# Design review of a minibinder for a Eubacteriales nucleotidyltransferase domain-containing protein

The starting design is an 82-residue minibinder that lays its second and third helices against the strands of its target, a nucleotidyltransferase domain-containing protein from Eubacteriales. Every structure and effect on binding described here is computed, not measured.

Target sequence: MMEDFISALKAFSENNSFIESVILVGSYARGTNQEDSDLDIVVITPNKAEMVANQDFVQNFGKVLSKQTEYYGACTSVRVWYENGPEVEFGIAEPSWIERPLDRGTYKVLSDGYQIILDKKHYFENLTPEPSPSCR

Starting binder sequence: QFNVYDVPDDPLDRAVLAIVEEGFPEEVGDFAQNYRRLLEMIREAEGAGEDTTRLKQVLRKMRNRNRERIYEHLEALLEAAQ

A model of the two together, with the target as the first chain:
């Protein structure tokens, strides 16, 4: 279920040039997720406004029952409830979100733990390697 | 003939719909439209005799994600009724 979602997300992102990086954050990235935890995704794209205006991309990952958009300035959240699968929050952000020096909010998100799903532009290469299993 | 917890009679659904009718907070752009669409899907499924368990679960999750906004509005409505 989650593995299928991550695989579909990676494949979709590989086939869409406007998507530059995709990372997993939150409890799933830390391994502290519970059965009802949402899946927290950050998508880095120079085309944030277009992707927020046309949210059809969420339909590639399952049947959408409902969704909710929230505007947080540098990041726009598209939260999706699928018929079969986890609740997913897509944080859509422009490359400026990870520009150094890191904004305090970005730093907090990344320092709490993240995993790279796809990084075409190597934005995360010099930040933090993925935690080793011994760091749990 | 919406579900047994009719939208007009359920205080939580009334609070959510009042948020829709009074304007949608700028930070939660499409919430009201999607909440109303989900209510329509539940009504359609009930009319067709289909299982609504998952749809109603999602409705509750949407309310929970907006719990503070909804309860603030509900408290204001109850205060105005005094």
């Amino acid at each position: 279920m989650m593995e299928d979602f991550i695989s579909a997300l990676k494949a979709f992102s590989e086939n869409n040039s406007f998507i530059e990086s995709v990372i997993l954050v939150g409890s799933y990235a830390r391994g502290t997720n519970q059965e009802d935890s949402d899946l927290d995704i950050v998508v880095i794209t120079p085309n944030k406004a277009e992707m927020v205006a046309n949210q059809d991309f969420v339909q590639n990952f399952g049947k959408v029952l409902s969704k909710q958009t929230e505007y947080y300035g540098a990041c726009t959240s598209v939260r999706v409830w699928y018929e079969n699968g986890p609740e997913v929050e897509f944080g859509i952000a422009e490359p400026s979100w990870i520009e150094r020096p890191l904004d305090r909010g970005t730093y907090k998100v990344l320092s709490d733990g993240y995993q790279i799903i796809l990084d075409k532009k190597h934005y995360f290469e010099n930040l933090t390697p993925e935690p080793s299993p011994s760091c749990r | 003939q919406f579900n047994v917890y009719d939208v007009p009679d359920d205080p939580l659904d009334r609070a959510v719909l009042a948020i829709v009718e009074e304007g949608f907070p700028e930070e939660v752009g499409d919430f009201a439209q999607n909440y109303r669409r989900l209510l329509e899907m539940i009504r359609e499924a009930e009319g067709a005799g289909e299982d609504t368990t998952r749809l109603k679960q999602v409705l509750r999750k949407m309310r929970n994600r907006n719990r503070e906004r909804i309860y603030e509005h509900l408290e204001a409505l109850l205060e105005a009724a005094q």

In helix 2, binder Glu27, Gly29, Asp30 and Asn34 hydrogen-bond to the backbone of the target strand running through Lys67, Thr69 and Tyr71. In helix 3, binder Arg54 and Leu55 cover target Leu65, while binder Val58, Lys61, Met62 and Arg65 surround target Trp81. Each variant below is built on, and compared with, the incumbent, meaning the best design so far.

1. With p.Leu55Lys and p.Asn66Val, the modelled interaction gets stronger, and this variant becomes the incumbent. Binder Lys55 still rests on target Leu65 and adds a salt bridge to target Glu83, using both its hydrocarbon stem and its charged tip. Binder Val66 gives up a hydrogen bond to target Gln68, and binder Arg65 switches salt bridges from target Asp38 and Glu87 to Glu70. Neither edit can be credited alone.

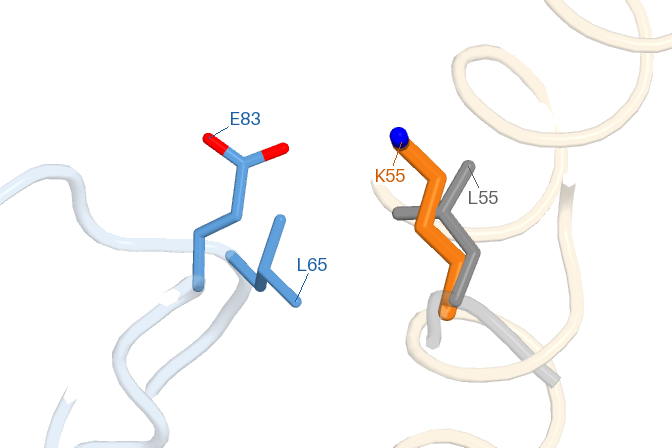
The p.Leu55Lys edit beside target Leu65 and Glu83, with the old side chain gray, the new one orange and target residues blue. Dashes in these pictures mark polar contacts in a single prediction; some don't hold up in repeat predictions, and the text doesn't count them.

2. Pairing p.Asp9Glu with p.Gly29Ala gives a predicted gain, and both carry forward. Neither binder position, 9 in a loop or 29 in helix 2, holds a lasting target contact just before or after the edit. Binder Glu27 and Arg54 gain hydrogen bonds to the target backbone, while binder Lys55 loses its salt bridge. Alanine may steady the helix better than glycine, but the contacts do not establish the cause.

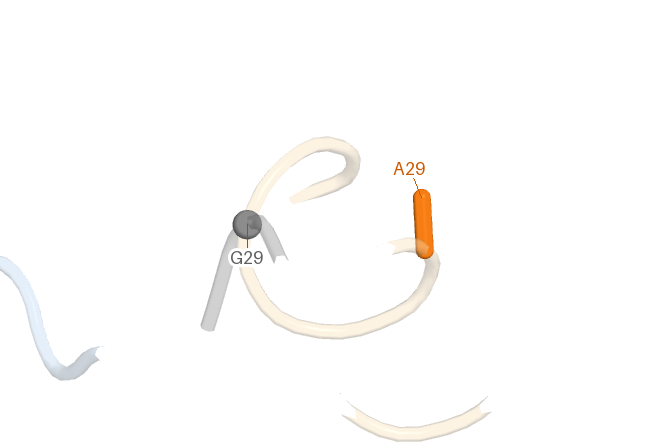
The p.Gly29Ala edit, with the old binder laid onto the new pose and no target residue close enough to draw.

3. The combination of p.Ala29Asp and p.Glu72Ala is expected to reduce affinity. Binder position 72, in helix 3, loses a glancing contact with target Tyr72, and binder Asp29 finds no steady partner. Aspartate's lower helix propensity could contribute, though the direct contacts explain little.

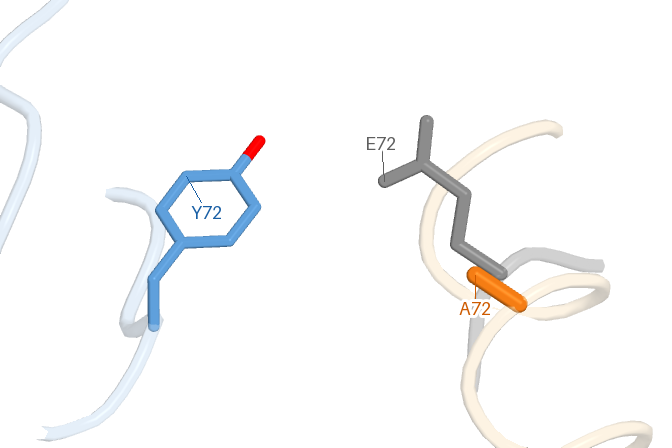
The p.Glu72Ala edit near target Tyr72.

4. A large predicted loss follows p.Glu26Ser and p.Val58Phe. In the incumbent, binder Glu26 only brushes target Tyr71, whereas binder Val58 sits against target Trp81. The variant cannot be placed reliably, so crowding by the phenyl ring is only a plausible guess.

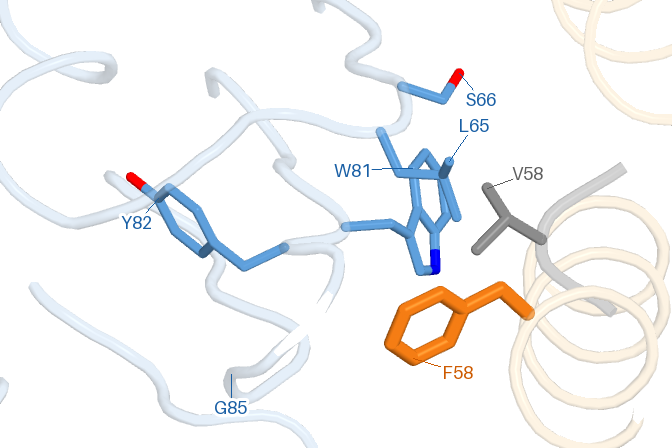
The p.Val58Phe edit among target Leu65, Ser66, Trp81, Tyr82 and Gly85.

5. Together, p.Pro8Tyr and p.Val66Phe are expected to enhance affinity, and both enter the incumbent. Binder Phe66 lies against target Gln68, which valine scarcely reaches; a broad ring can cover a glutamine side chain well. Binder loop position 8 has no stable target contact either way, making the phenylalanine the likelier contributor, although it is not tested alone.

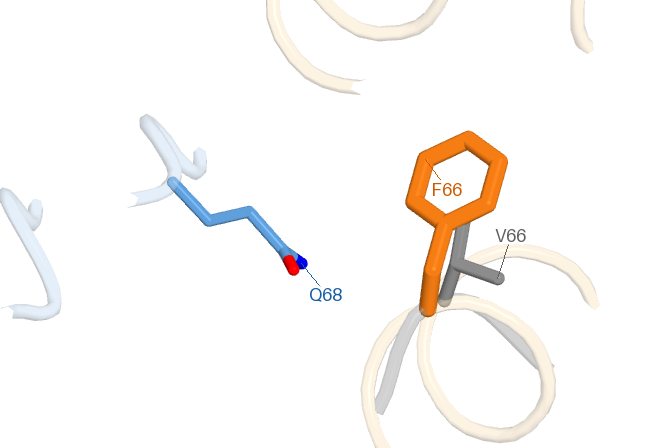
The p.Val66Phe edit beside target Gln68.

6. Under p.Glu9Asp and p.Phe66Asn, the modelled interaction gets much weaker. Binder Asn66 recovers its hydrogen bond to target Gln68, but the ring contact goes, and binder Glu27 releases target Glu70 and Tyr71. Since binder position 9 remains unengaged, this suggests that covering the glutamine is worth more than hydrogen-bonding to it.

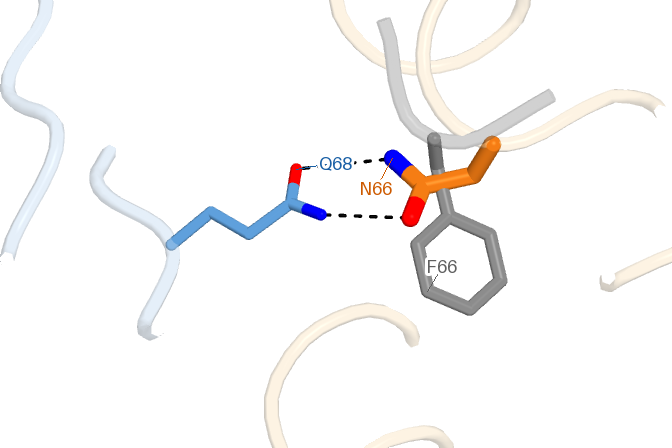
The p.Phe66Asn edit beside target Gln68.

7. The edits p.Met62Leu and p.Phe66Met leave predicted affinity about unchanged, so the incumbent stays. Binder Leu62 keeps target Trp81 and trades target Ser66 for Gln68. Binder Met66 also lies against that glutamine, suggesting that a long, flexible nonpolar chain can stand in for the ring here.

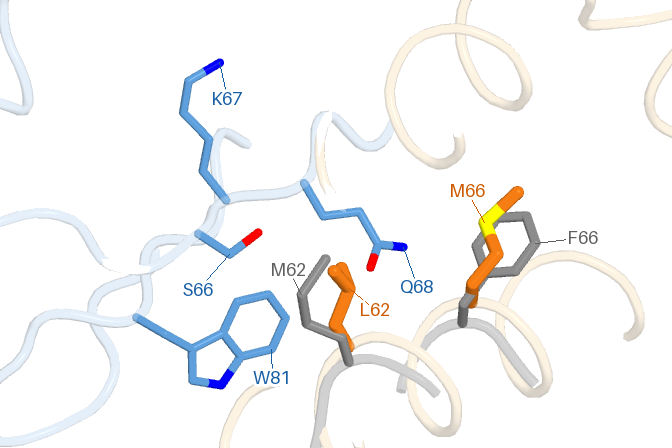
The p.Met62Leu and p.Phe66Met edits with target Ser66, Lys67, Gln68 and Trp81.

8. Combining p.Arg65Tyr and p.Phe66Ile brings a large predicted loss. Binder Tyr65 touches a broad patch and hydrogen-bonds to target Glu70, but lacks arginine's salt bridge there and its hydrogen bond to target Tyr72. Binder Ile66 loses contact with target Gln68. The missing charge, the missing ring or both could be responsible.

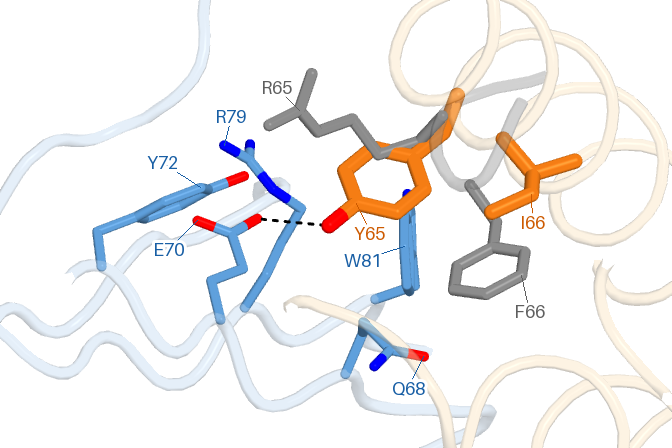
The p.Arg65Tyr and p.Phe66Ile edits with target Gln68, Glu70, Tyr72, Arg79 and Trp81.

9. The variant carrying p.Glu27Asn and p.Phe31Arg is expected to reduce affinity sharply. In the incumbent, binder Glu27 lies along target Glu70 and Tyr71 and bonds to the latter's backbone, while binder Phe31 grazes target Gln68. Shortening one and charging the other may unsettle helix 2, but there is no trustworthy model of the complex to confirm it.

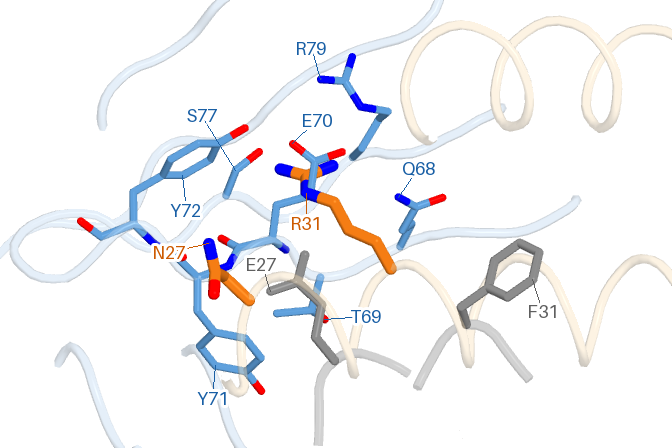
The p.Glu27Asn and p.Phe31Arg variant laid onto the earlier pose, near target Gln68, Thr69, Glu70 and Tyr71.

10. With p.Met62Tyr and p.Phe66Asn, the modelled interaction gets far weaker. Binder Tyr62 retains methionine's partners, target Ser66 and Trp81. As in variant 6, binder Asn66 hydrogen-bonds to target Gln68 and binder Glu27 loses its hold. The repetition points to the asparagine and leaves the tyrosine's effect uncertain.

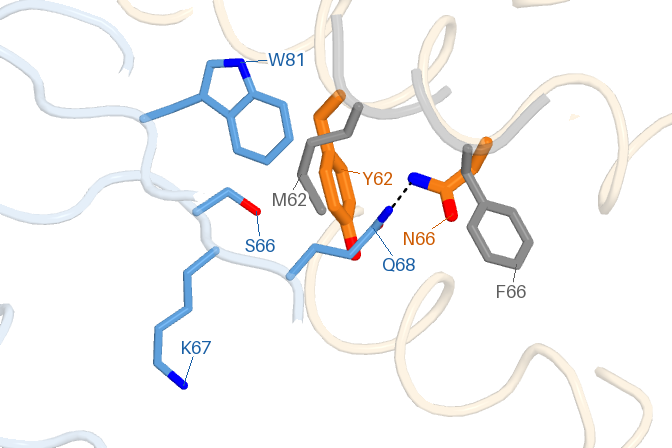
The p.Met62Tyr and p.Phe66Asn edits with target Ser66, Lys67, Gln68 and Trp81.

11. For p.Asn34Asp with p.Phe66Leu, the predicted loss is large. Binder Asp34 bonds to target Ser66 but drops the bond to target Lys67's backbone, perhaps because it lacks asparagine's amide donor. Binder Leu66 makes no lasting contact with target Gln68, so being nonpolar does not by itself secure that contact.

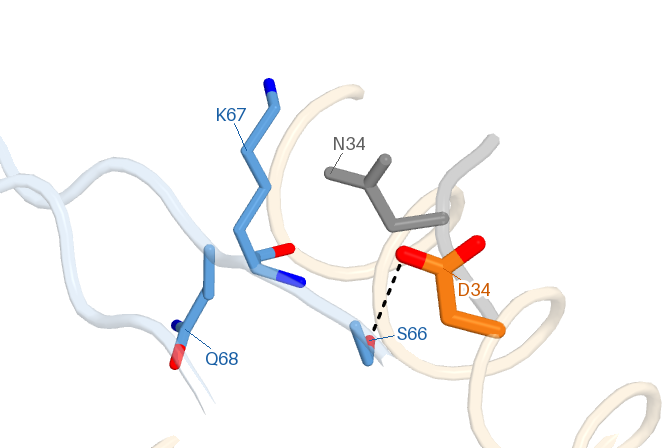
The p.Asn34Asp edit beside target Ser66, Lys67 and Gln68.

12. Introducing p.Glu27Ala and p.Met62Ile is expected to reduce affinity greatly. Binder Ala27 forfeits glutamate's contacts with target Glu70 and Tyr71, including the backbone hydrogen bond. Binder Ile62 still meets target Ser66 and Trp81. The lost helix 2 anchor is the clearer suspect, although isoleucine's branching may also matter.

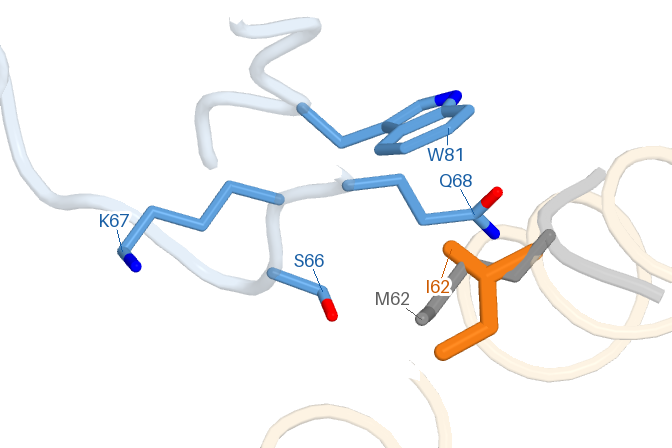
The p.Met62Ile edit among target Ser66, Lys67, Gln68 and Trp81.

13. The modelled interaction holds roughly steady with p.Met62Leu and p.Ala76Gln, and neither is kept. Binder Leu62 again touches target Gln68 and Trp81, while binder position 76, further along helix 3, has no persistent partner as either residue.

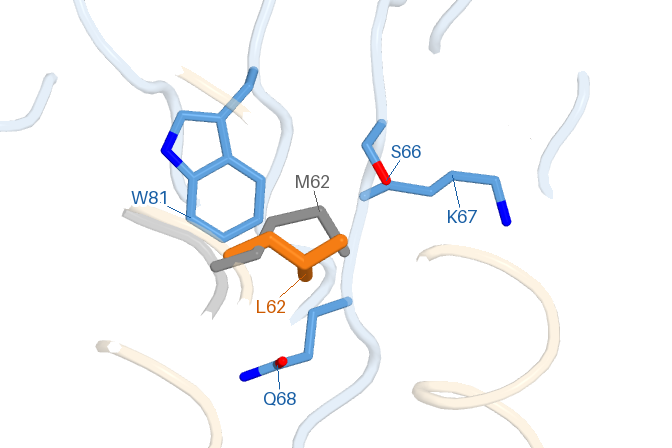
The p.Met62Leu edit among target Ser66, Lys67, Gln68 and Trp81.

14. Joining p.Met62Leu to p.Ile70Met yields no clear predicted gain or loss, and the incumbent stands. Binder position 70 does not engage the target, and binder Leu62 repeats its contacts. Similar results with different companion edits suggest that leucine is tolerated there.

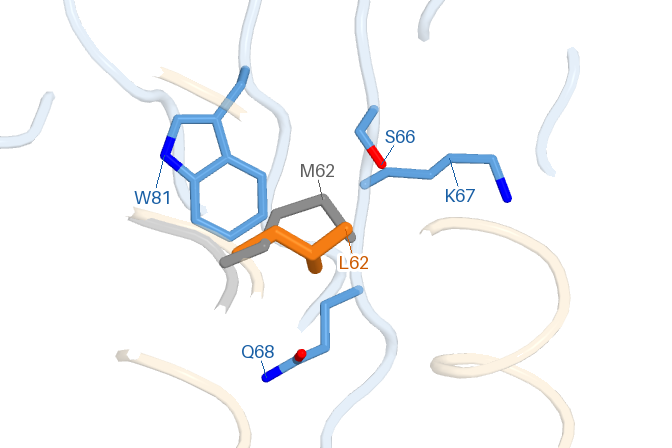
The p.Met62Leu edit with target Ser66, Lys67, Gln68 and Trp81 alongside.

15. After p.Lys55Leu and p.Phe66Ser, the modelled interaction gets much weaker. The binder sits differently: its position 55 moves from target Leu65 to Trp81, and its Ser66 skims target Tyr72 instead of covering Gln68. Binder Leu55 is compatible with the starting pose, so the small serine may be what prompts the shift.

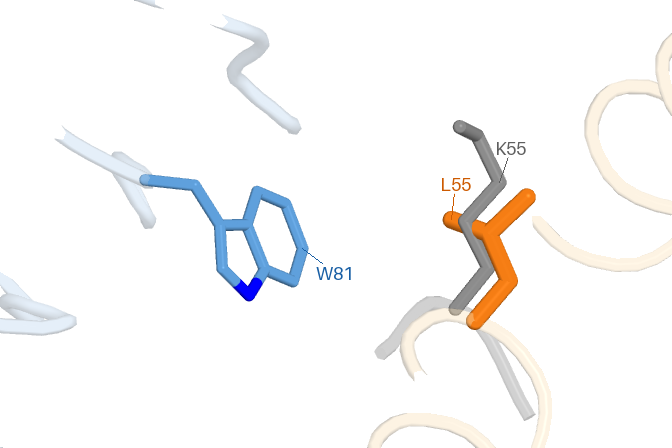
The p.Lys55Leu edit near target Trp81, with the old binder laid onto the new pose.

16. The pair p.Val58Arg and p.Arg65Val produces a large predicted loss. Binder Arg58 still touches target Trp81, but binder Val65 abandons target Glu70, Tyr72, Arg79 and Trp81. As in variant 8, removing binder Arg65 looks costly, though the added bulk and charge at position 58 may share the blame.

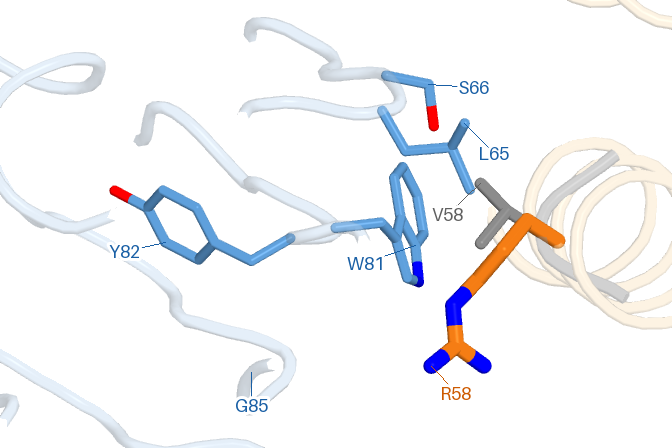
The p.Val58Arg edit among target Leu65, Ser66, Trp81, Tyr82 and Gly85.

17. Making p.Val58Leu and p.Phe66Tyr is expected to reduce affinity. Binder Leu58 reaches target Leu65 as well as Trp81, while binder Arg54 and Lys61 lose their respective contacts with those residues, as though displaced. Binder Tyr66 still covers target Gln68, and any cost of its hydroxyl cannot be separated out.

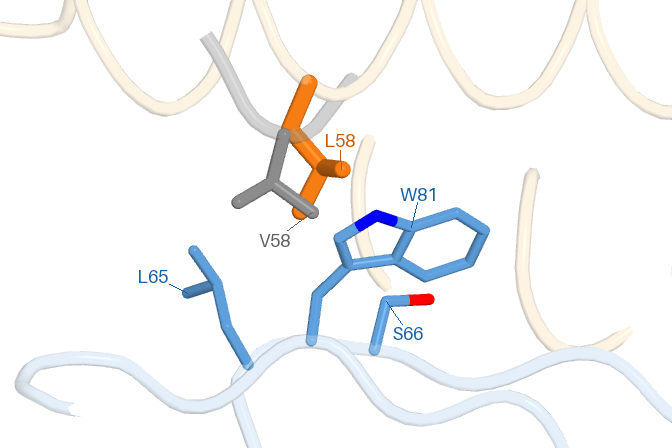
The p.Val58Leu edit beside target Leu65, Ser66 and Trp81.

18. Predicted affinity stays about level with p.Met41Lys and p.Lys61Leu, and neither is adopted. Binder position 41 remains at the fringe of target Leu65. Binder Leu61 leans on target Trp81 as lysine does, suggesting that this contact depends on hydrocarbon rather than charge.

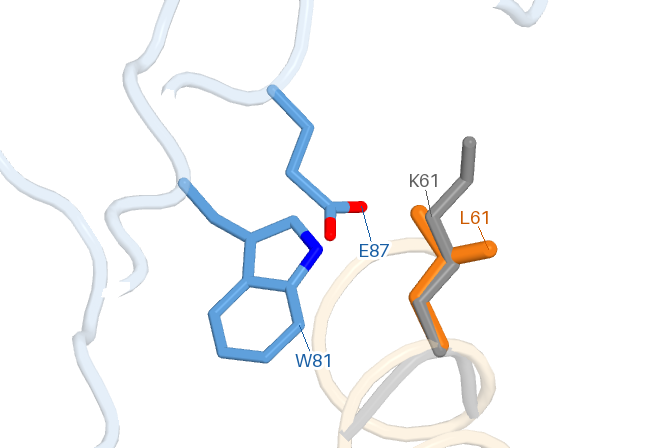
The p.Lys61Leu edit beside target Trp81 and Glu87.

The best design overall is variant 5, which differs from the start by p.Pro8Tyr, p.Asp9Glu, p.Gly29Ala, p.Leu55Lys and p.Asn66Phe. Its predicted gain over the start is large, and its interface is modelled with confidence.

Final binder sequence: QFNVYDVYEDPLDRAVLAIVEEGFPEEVADFAQNYRRLLEMIREAEGAGEDTTRKKQVLRKMRNRFRERIYEHLEALLEAAQ

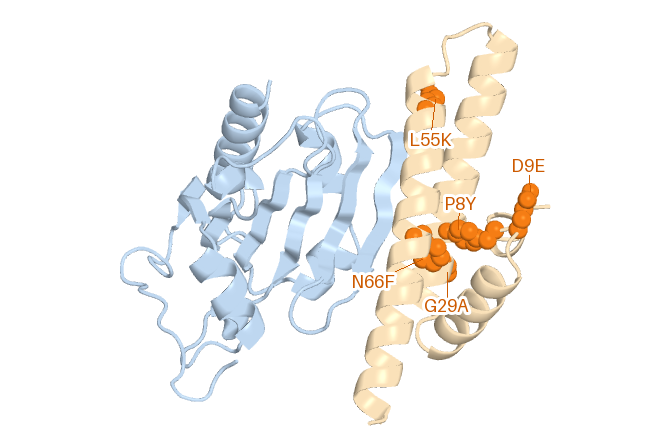
The final complex, with the target pale blue, the binder pale orange and side chains that differ from the start as orange spheres.

Because the edits come in pairs, preferences at single positions remain inferences. In binder helix 2, the predictions favor polar side chains that bond to the target's strand backbone: Glu27, Asp30 and Asn34, with alanine at 29. In binder helix 3, they favor compact Val58 and methionine or leucine at 62 against target Trp81, Arg65 reaching target Glu70 and Tyr72, and Phe66 over target Gln68. Binder Met66 also serves alongside Leu62. Binder Arg54 and Lys55 cover target Leu65, and binder position 61 accepts lysine or leucine. On the binder, the predictions argue against enlarging 58, shortening 27, making 34 acidic, removing the arginine at 65, or placing small polar or branched aliphatic side chains at 66.